Mutating a minibinder against dihydroneopterin aldolase

An exposed surface rich in arginine and built largely from loops poses an awkward chemical problem. Its charges and backbone groups are already well solvated, so a binder must replace the water it displaces while finding enough nonpolar surface to rest on. This was the problem at a site on dihydroneopterin aldolase from Azospirillum sp. TSO35-2, and the starting binder was a helical protein of 64 residues.

Target sequence: MQVLVAGDDYDEPAMPCYRIRLDEIFLVLSIGAYEHERDRPQRVRIDLEMTVNQDLTATGDRLTEVVSYDGLLDRIEDATRGRHICLLETLALEIADLCFADPRVQRVAVSVRKPDIFNGRAVPSVQIDLTRSGAHGMAAPARDHPPRRPGGPPGWRLRR

Starting binder: MSEAERIELMEEVAELAYSMPDFPADPYEFMEEFYEKYRLESIAGMSREEIIALLRELLARRRQ

Predicted complex (target, then binder):
Amino acid sequence: MQVLVAGDDYDEPAMPCYRIRLDEIFLVLSIGAYEHERDRPQRVRIDLEMTVNQDLTATGDRLTEVVSYDGLLDRIEDATRGRHICLLETLALEIADLCFADPRVQRVAVSVRKPDIFNGRAVPSVQIDLTRSGAHGMAAPARDHPPRRPGGPPGWRLRR
Amino acid sequence: MSEAERIELMEEVAELAYSMPDFPADPYEFMEEFYEKYRLESIAGMSREEIIALLRELLARRRQ
């Protein structure tokens, strides 16, 4: 089965490709350019699609041979929690970079939405669609602090 | 507490709230009311059960 790889103005040679979608990823993040958003984490909805350059007929029904979306979800949470992100565009680009960390991923479409901020009147959203280039897999510069996950050392965390 | 610590705590509290059955249709406004009522430093010393109880109390009050 072949899937055309979207991206540049010309098609690369037809190759075995498939698409992975992760829809309705909800995280609670500190995000937004409005002043009132800096102290009020809100739900963010993420939907993403990866086009993977891999021949599915060669995987032999083995989990280790396919792109791991469980690990990707963990990395997304780790990269985004515990810090304030001002723009949805920044979030979308960071998620895409995490997807491109697996070299088999050739194209990523990411949609990020803030469903709650306008009480249902509107849902601000950003969507990007990127194709792998030499720059997409590069590590981002370190942020002010490392990402954190719930359940770390408890000094300031909720006690049990 | 550091900015990162404050953000993580607020994210944890909001995450607890979103996990509640019957969380309100206006969740952004609900969390605003919660943080207006309770200082974050006071919440940092509470258990998860104690915070859930405060969230439930506010939710019940709003439903009258």
């Amino acid at each position: 089965m072949q899937v055309l790889v979207a991206g540049d103005d010309y098609d690369e040679p037809a190759m075995p490709c498939y698409r992975i979608r992760l829809d309705e990823i909800f995280l609670v993040l500190s995000i937004g350019a409005y002043e009132h958003e800096r102290d009020r984490p809100q739900r963010v909805r993420i939907d993403l699609e990866m086009t993977v350059n891999q021949d599915l007929t060669a995987t032999g029904d083995r989990l280790t041979e396919v792109v791991s979306y469980d690990g990707l979800l963990d990395r997304i949470e780790d990269a985004t929690r515990g810090r304030h992100i001002c723009l949805l565009e920044t979030l979308a680009l960071e998620i895409a970079d995490l997807c491109f960390a697996d070299p088999r991923v050739q194209r990523v479409a990411v949609s990020v939405r803030k469903p709650d901020i306008f009480n249902g009147r509107a849902v601000p959203s950003v969507q990007i669609d990127l194709t792998r280039s030499g720059a997409h897999g590069m590590a981002a510069p370190a942020r002010d602090h490392p990402p954190r996950r719930p359940g770390g050392p408890p000094g300031w965390r909720l006690r049990r | 507490m550091s900015e990162a610590e404050r953000i993580e705590l607020m994210e944890e509290v909001a995450e607890l709230a979103y996990s509640m059955p019957d969380f309100p249709a206006d969740p952004y406004e609900f969390m605003e009311e919660f943080y207006e009522k309770y200082r974050l430093e006071s919440i940092a010393g509470m258990s998860r059960e104690e915070i859930i109880a405060l969230l439930r109390e506010l939710l019940a009050r709003r439903r009258q």

All structures, and the effects of all sequence changes, were computed rather than measured.

In the starting model, the binder's first helix ran across target V28, P41 and G82 and made salt bridges to target R38, D39, R81 and R157. Its second helix reached target H36, R40 and I117, while residues further along the binder met the target's C-terminal tail. Each mutant was built on, and compared with, the best design so far, here called the baseline.

1. The verdict on M31Q, in helix 2, was a predicted gain. The methionine had made no persistent contact with the target, whereas the glutamine lay against target R40 and hydrogen-bonded to the backbone of target P41. An amide of similar reach can satisfy an exposed backbone group far better than a thioether, which probably explains the benefit. Nearby, binder Y28 traded a hydrogen bond to target H36 for one to Q42, and binder P27 and Y28 came off target D116. This mutant became the baseline.

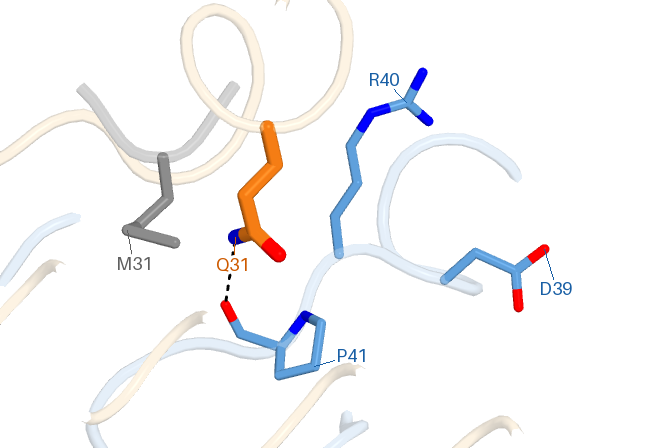
M31Q beside target D39, R40 and P41, with the old side chain in gray, the new one in orange and target residues in blue. Dashes in these pictures mark polar contacts in a single prediction; the discussion ignores those that don't recur across predictions.

2. Predicted binding for A25N, in the loop before helix 2, was about equal to that of the baseline. The alanine had only grazed target D116, and the asparagine found no lasting partner. With little to lose and nothing gained, the baseline stayed as it was.

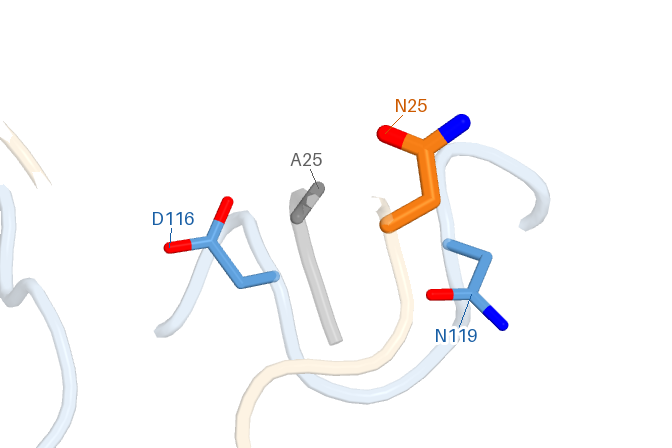
A25N with target D116 and N119.

3. L16D, in helix 1, looked like a long step backward in the prediction, and the binder could no longer be placed reliably. The leucine had only brushed target L158, too little to explain the result. Aspartate is a poor helix former and costly to bury, so I suspect damage to the binder's own fold.

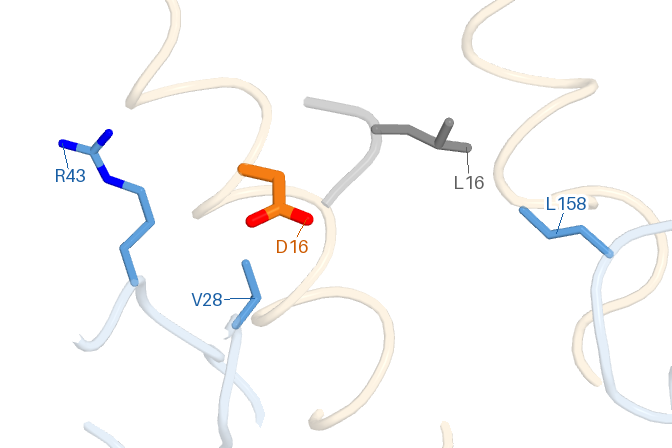
L16D laid onto the earlier design's pose, with target V28, R43 and L158.

4. With Y28F in helix 2, the binder was predicted to bind better. The tyrosine had rested against target H36, E37, R40 and I117 and hydrogen-bonded to E37 and Q42. Phenylalanine gave up those bonds but kept the packing and extended it to Q42, while binder A14 settled onto target P41. The ring seemed to be what this niche needed; the hydroxyl may not have repaid the cost of shedding its water. F28 joined Q31 in the baseline.

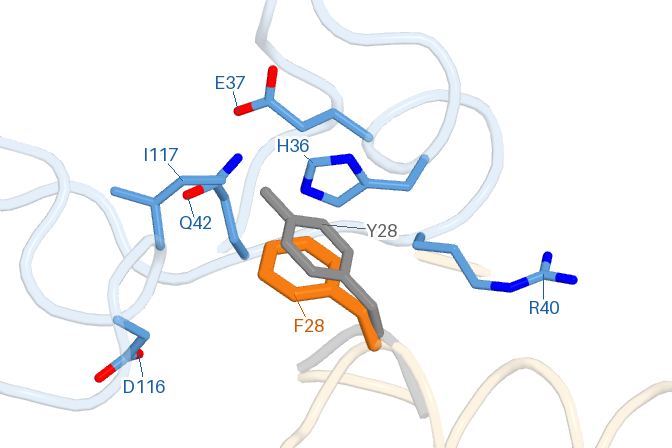
Y28F among target H36, E37, R40, Q42, D116 and I117.

5. Combining E5D in helix 1 with Q31L in helix 2 greatly weakened predicted binding. Neither acid at binder position 5 engaged the target consistently. Leucine at 31, however, lost the packing on target R40 and the backbone hydrogen bond to P41, which it now merely skimmed. Binder A14 and Y18 also slipped off target P41 and Q42, respectively, although binder E32 gained a salt bridge to target R40. Loss of the amide was the likelier cause, in keeping with the first mutant, but the two mutations were not separated.

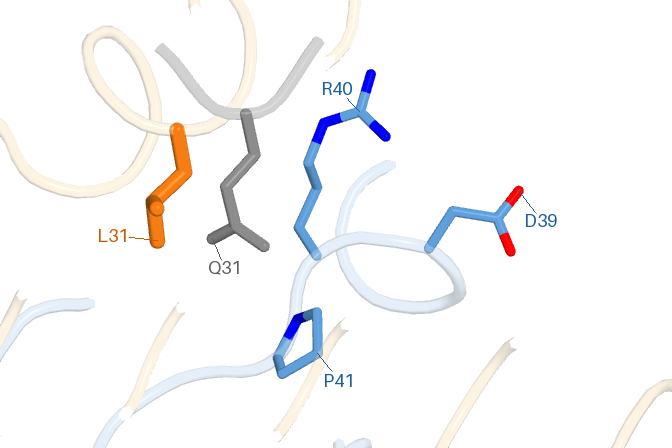
Q31L with target D39, R40 and P41.

6. For Y18A, near the end of helix 1, the verdict was a heavy predicted loss, with no dependable pose. The tyrosine had spread across target V28, Q42, R43 and D116 and hydrogen-bonded to D116. A methyl group can neither cover that surface nor reach the carboxylate, so the mutation probably removed an anchor.

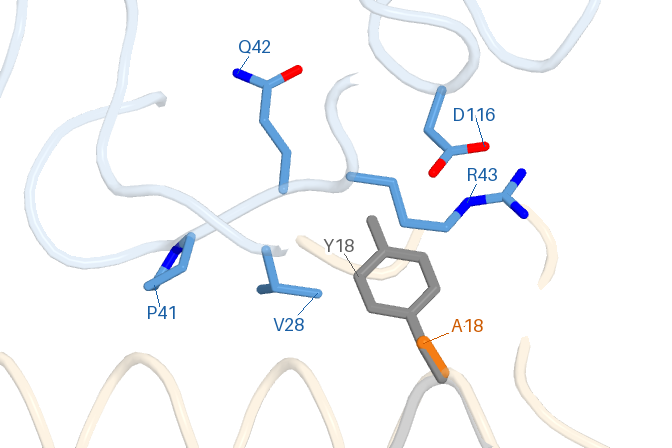
Y18A laid onto the earlier design's pose, with target V28, P41, Q42, R43 and D116.

7. L40K, in helix 3, came out far below the baseline in predicted binding. Neither side chain held a contact with the target. Binder F28 lost its packing on target H36 and binder E32 gained a salt bridge to target R40, but these shifts hardly account for the drop. The leucine may have supported the binder's helical packing, where a charge would be unwelcome.

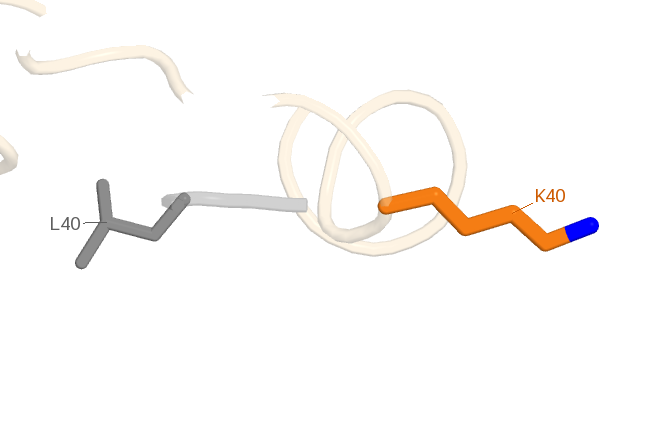
L40K, with the old binder laid onto the new pose and no target residue close enough to draw.

8. A14V, in helix 1, looked like a wash in the prediction. The larger side chain kept target P41 and also reached V28, and binder E11 and P27 picked up contacts with target V28 and Q42, respectively. In exchange, binder Y18 lost its packing on those same target residues and its hydrogen bond to D116. Gains and losses apparently cancelled, and the alanine was retained.

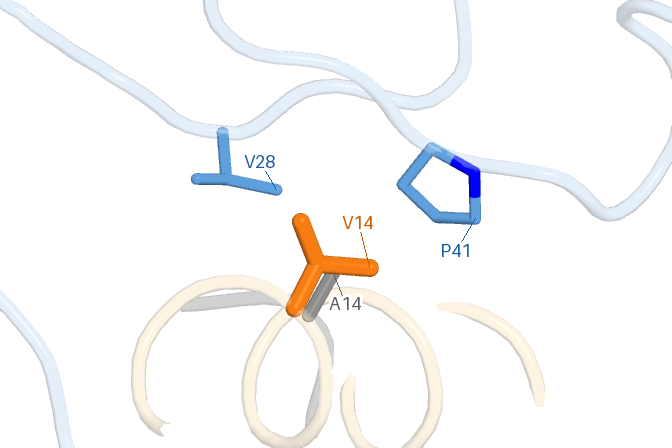
A14V with target V28 and P41.

9. With M10S in helix 1, the binder was expected to bind much more weakly. Methionine had spanned target D39 and P41, while serine reached only P41, and binder E8 also came away from target G82. The long, flexible side chain probably covered surface that a short polar one left open.

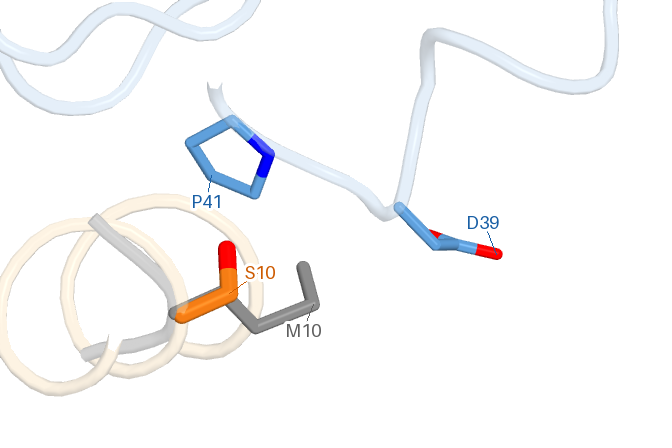
M10S with target D39 and P41.

10. Making E11V and S19E together, both in helix 1, strengthened predicted binding. Binder E11 had contacted target L29, P41 and R81, with a salt bridge to R81 and hydrogen bonds to the backbones of S30 and G82. Valine exchanged that polar network for packing on target V28 and P41, a natural match for a small hydrophobe. At position 19, where serine had been unengaged, glutamate lay against target L158 and hydrogen-bonded through its own backbone to target R160. The pose shifted, bringing binder A4 onto target G82 and binder E12 into a salt bridge with target R149. Neither mutation could be credited alone, and both entered the baseline.

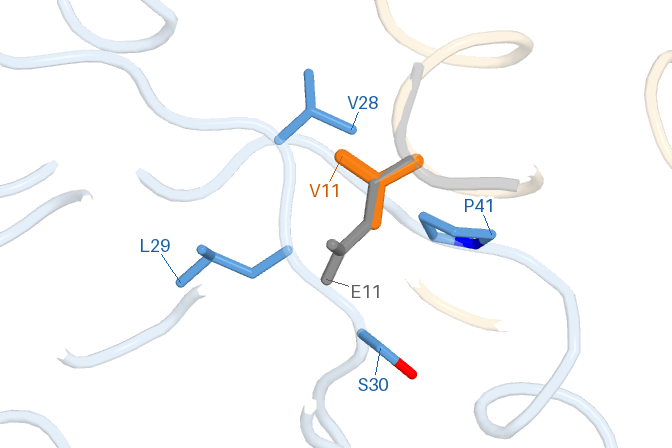
E11V, with the old binder laid onto the new pose, beside target V28, L29, S30 and P41.

11. The verdict on Y18L was a predicted loss. In this baseline the tyrosine packed against target V28, Q42, R43 and R160, hydrogen-bonded to D116 and the R43 backbone, and used its own backbone to bond to R160. Leucine kept only a glancing contact with V28, and binder R48 lost touch with target G152. Hydrophobic bulk was apparently no substitute for a broad ring with a polar tip.

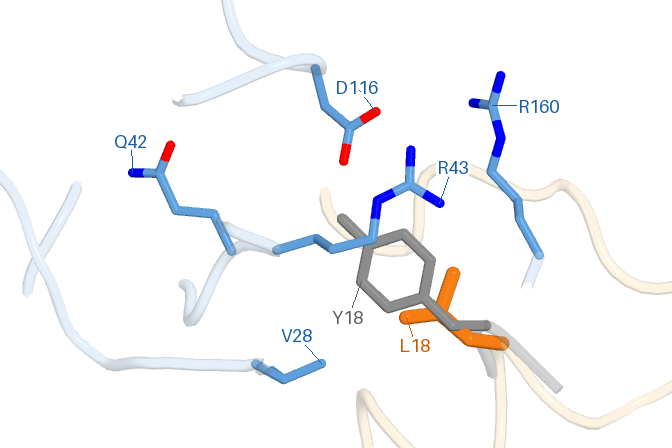
Y18L with target V28, Q42, R43, D116 and R160.

12. M10A was predicted to bind less well than the baseline. Like serine, alanine kept target P41 but could not reach D39, suggesting that the earlier trouble was at least partly a matter of length. The pose also moved, and the salt bridges from binder E12 to target R149 and from binder E15 to target R148 disappeared.

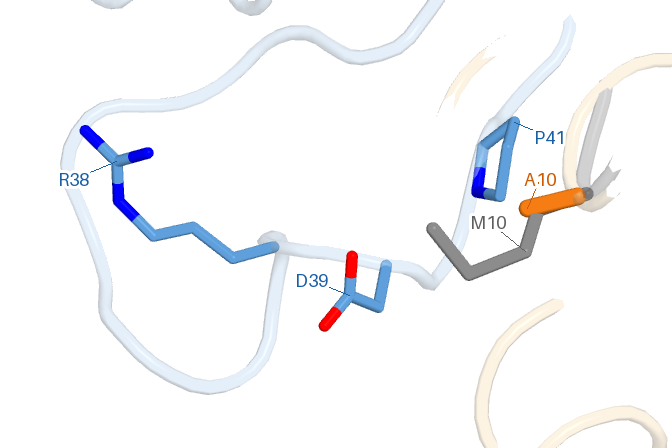
M10A with target R38, D39 and P41.

13. Y18L paired with M20L, in the loop after helix 1, looked like a step backward in the prediction. Leucine 18 again only brushed target V28, and binder position 20 lost its backbone hydrogen bond to target R160. Since Y18L alone had been unfavorable, there was no need to blame M20L, though it offered no evident rescue.

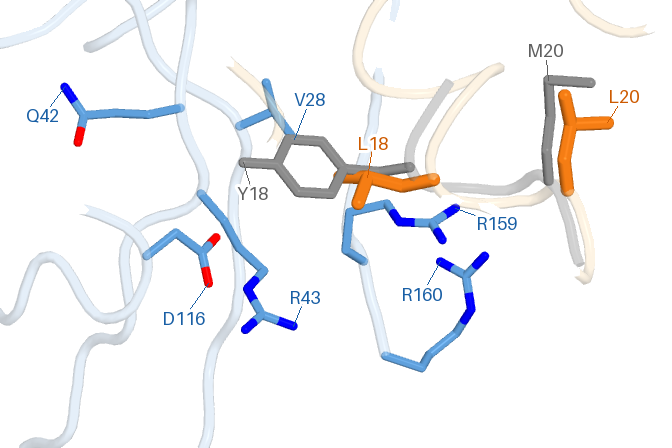
Y18L and M20L with target V28, Q42, R43, D116, R159 and R160.

14. With S47N in the loop before helix 4, predicted binding was about the same. The serine had lightly touched target R149, and the asparagine made no regular contact. The pose shifted and the binder's salt bridges to target R148 and R149 were lost without an evident penalty, which suggested that they contributed little. The baseline was unchanged.

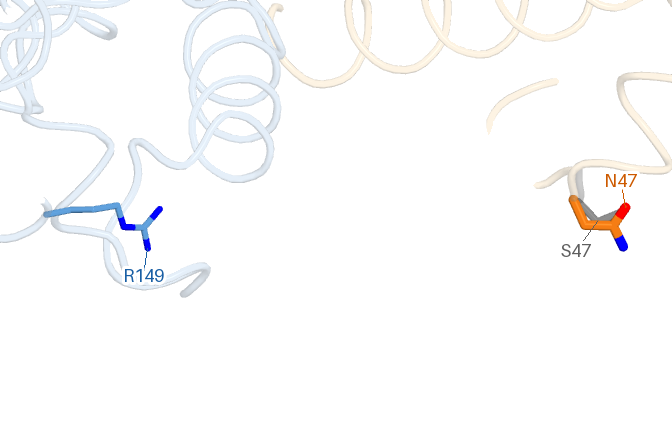
S47N with target R149.

15. L40K, introduced into the newer baseline, sharply weakened predicted binding. Position 40 still made no sustained contact with the target. The salt bridges to target R148 and R149 went, but S47N had shed those harmlessly. The same result in two backgrounds strengthened the inference that this leucine mattered to the binder's own structure.

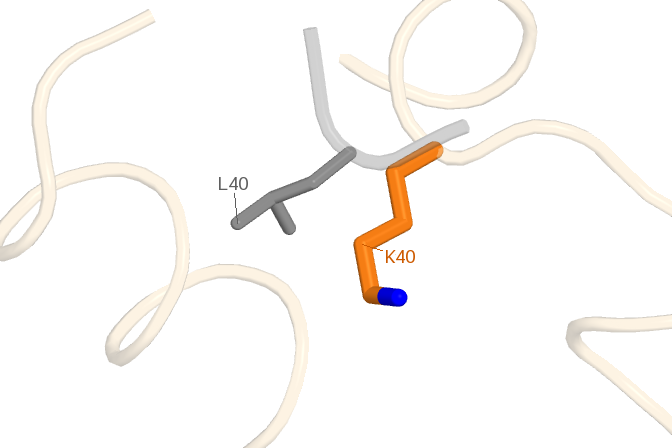
L40K, with no target residue close enough to draw.

16. For M20I, the predicted verdict was neutral. The backbone hydrogen bond from binder position 20 to target R160 disappeared, as did the salt bridges to target R148 and R149. These links to the tail thus seemed dispensable, and with nothing gained the methionine stayed.

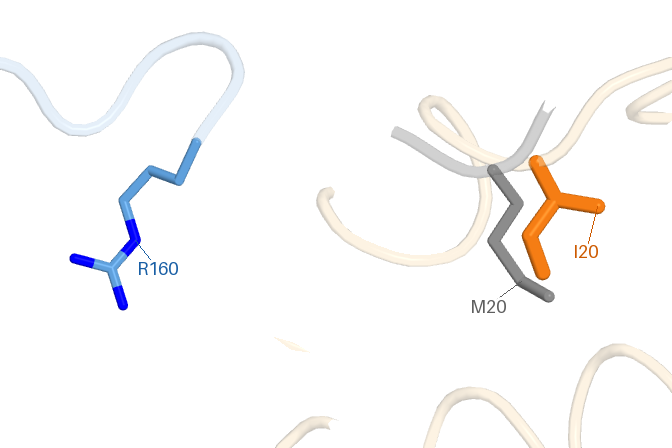
M20I with target R160.

17. A44P, in helix 3, fell far short of the baseline in predicted binding and yielded no trustworthy pose. The alanine had no stable target contact to lose. Proline lacks an amide hydrogen and restricts the backbone, so distortion of the helix or the turn after it was a plausible cause.

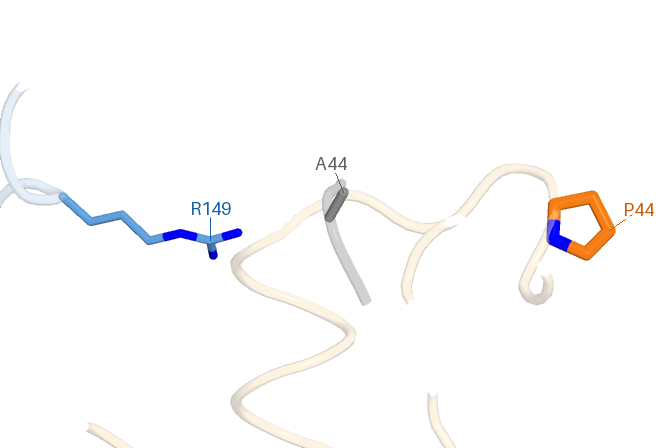
A44P laid onto the earlier design's pose, with target R149.

18. A14V together with L40K looked like a large step backward in the prediction. Valine 14 made fuller contact with target V28 and P41 than alanine had, while lysine 40 remained unengaged. Binder E3 gained a salt bridge to target R38, but binder M10 lost target D39 and binder E12 lost target R149. L40K alone had been strongly unfavorable and A14V neutral in an earlier background, so the lysine was probably responsible.

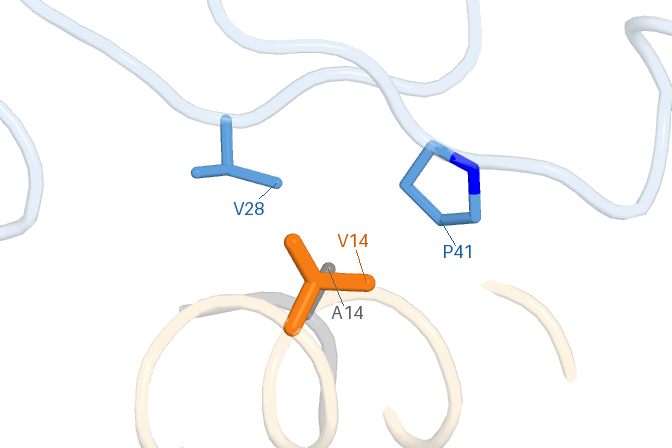
A14V from the double mutant, with target V28 and P41.

19. With A4S and M10A in helix 1, the binder was predicted to bind less well. Serine 4 kept the packing on target G82 and added a hydrogen bond to its backbone. Alanine 10 again failed to reach target D39, and the salt bridges to target R148 and R149 were lost. The outcome resembled that of M10A alone, so the extra hydrogen bond apparently did not make up for the missing methionine.

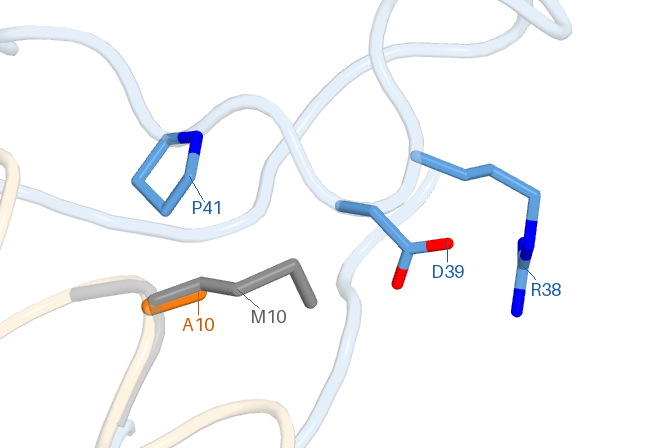
M10A from the double mutant, with target R38, D39 and P41.

The best design overall was mutant 10, carrying E11V, S19E, Y28F and M31Q. Its predicted binding was far better than that of the starting design, and its interface was modelled with confidence.

Final binder: MSEAERIELMVEVAELAYEMPDFPADPFEFQEEFYEKYRLESIAGMSREEIIALLRELLARRRQ

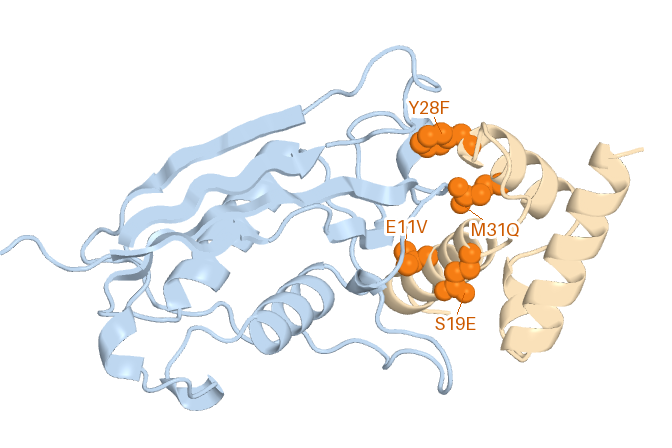
The whole final complex, with the target in pale blue, the binder in pale orange and side chains that differ from the start as orange spheres.

The predictions favored a binder organized around target V28 and the stretch from H36 to R43. Binder position 18 called for tyrosine, covering target V28, Q42 and R43 and hydrogen-bonding to D116, whereas position 28 did better with phenylalanine, packed among target H36, E37, R40, Q42 and I117. Position 31 favored a glutamine able to reach the backbone of target P41, and position 10 a long side chain such as methionine, spanning target D39 and P41. Valine at 11 and glutamate at 19 were favored as a pair, the first on target V28 and P41 and the second beside the tail.

The predictions argued against replacing binder Y18 with an aliphatic residue, shortening M10, putting aspartate at 16 or lysine at 40, or placing proline at 44. The last three probably acted through the binder's fold. The particular substitutions tried alone at binder positions 14, 20, 25 and 47 made little difference, and salt bridges to target R148 and R149 seemed expendable. For all its arginines, this target appeared in the models to reward close packing and a few well-placed hydrogen bonds more than charge pairing at its edge.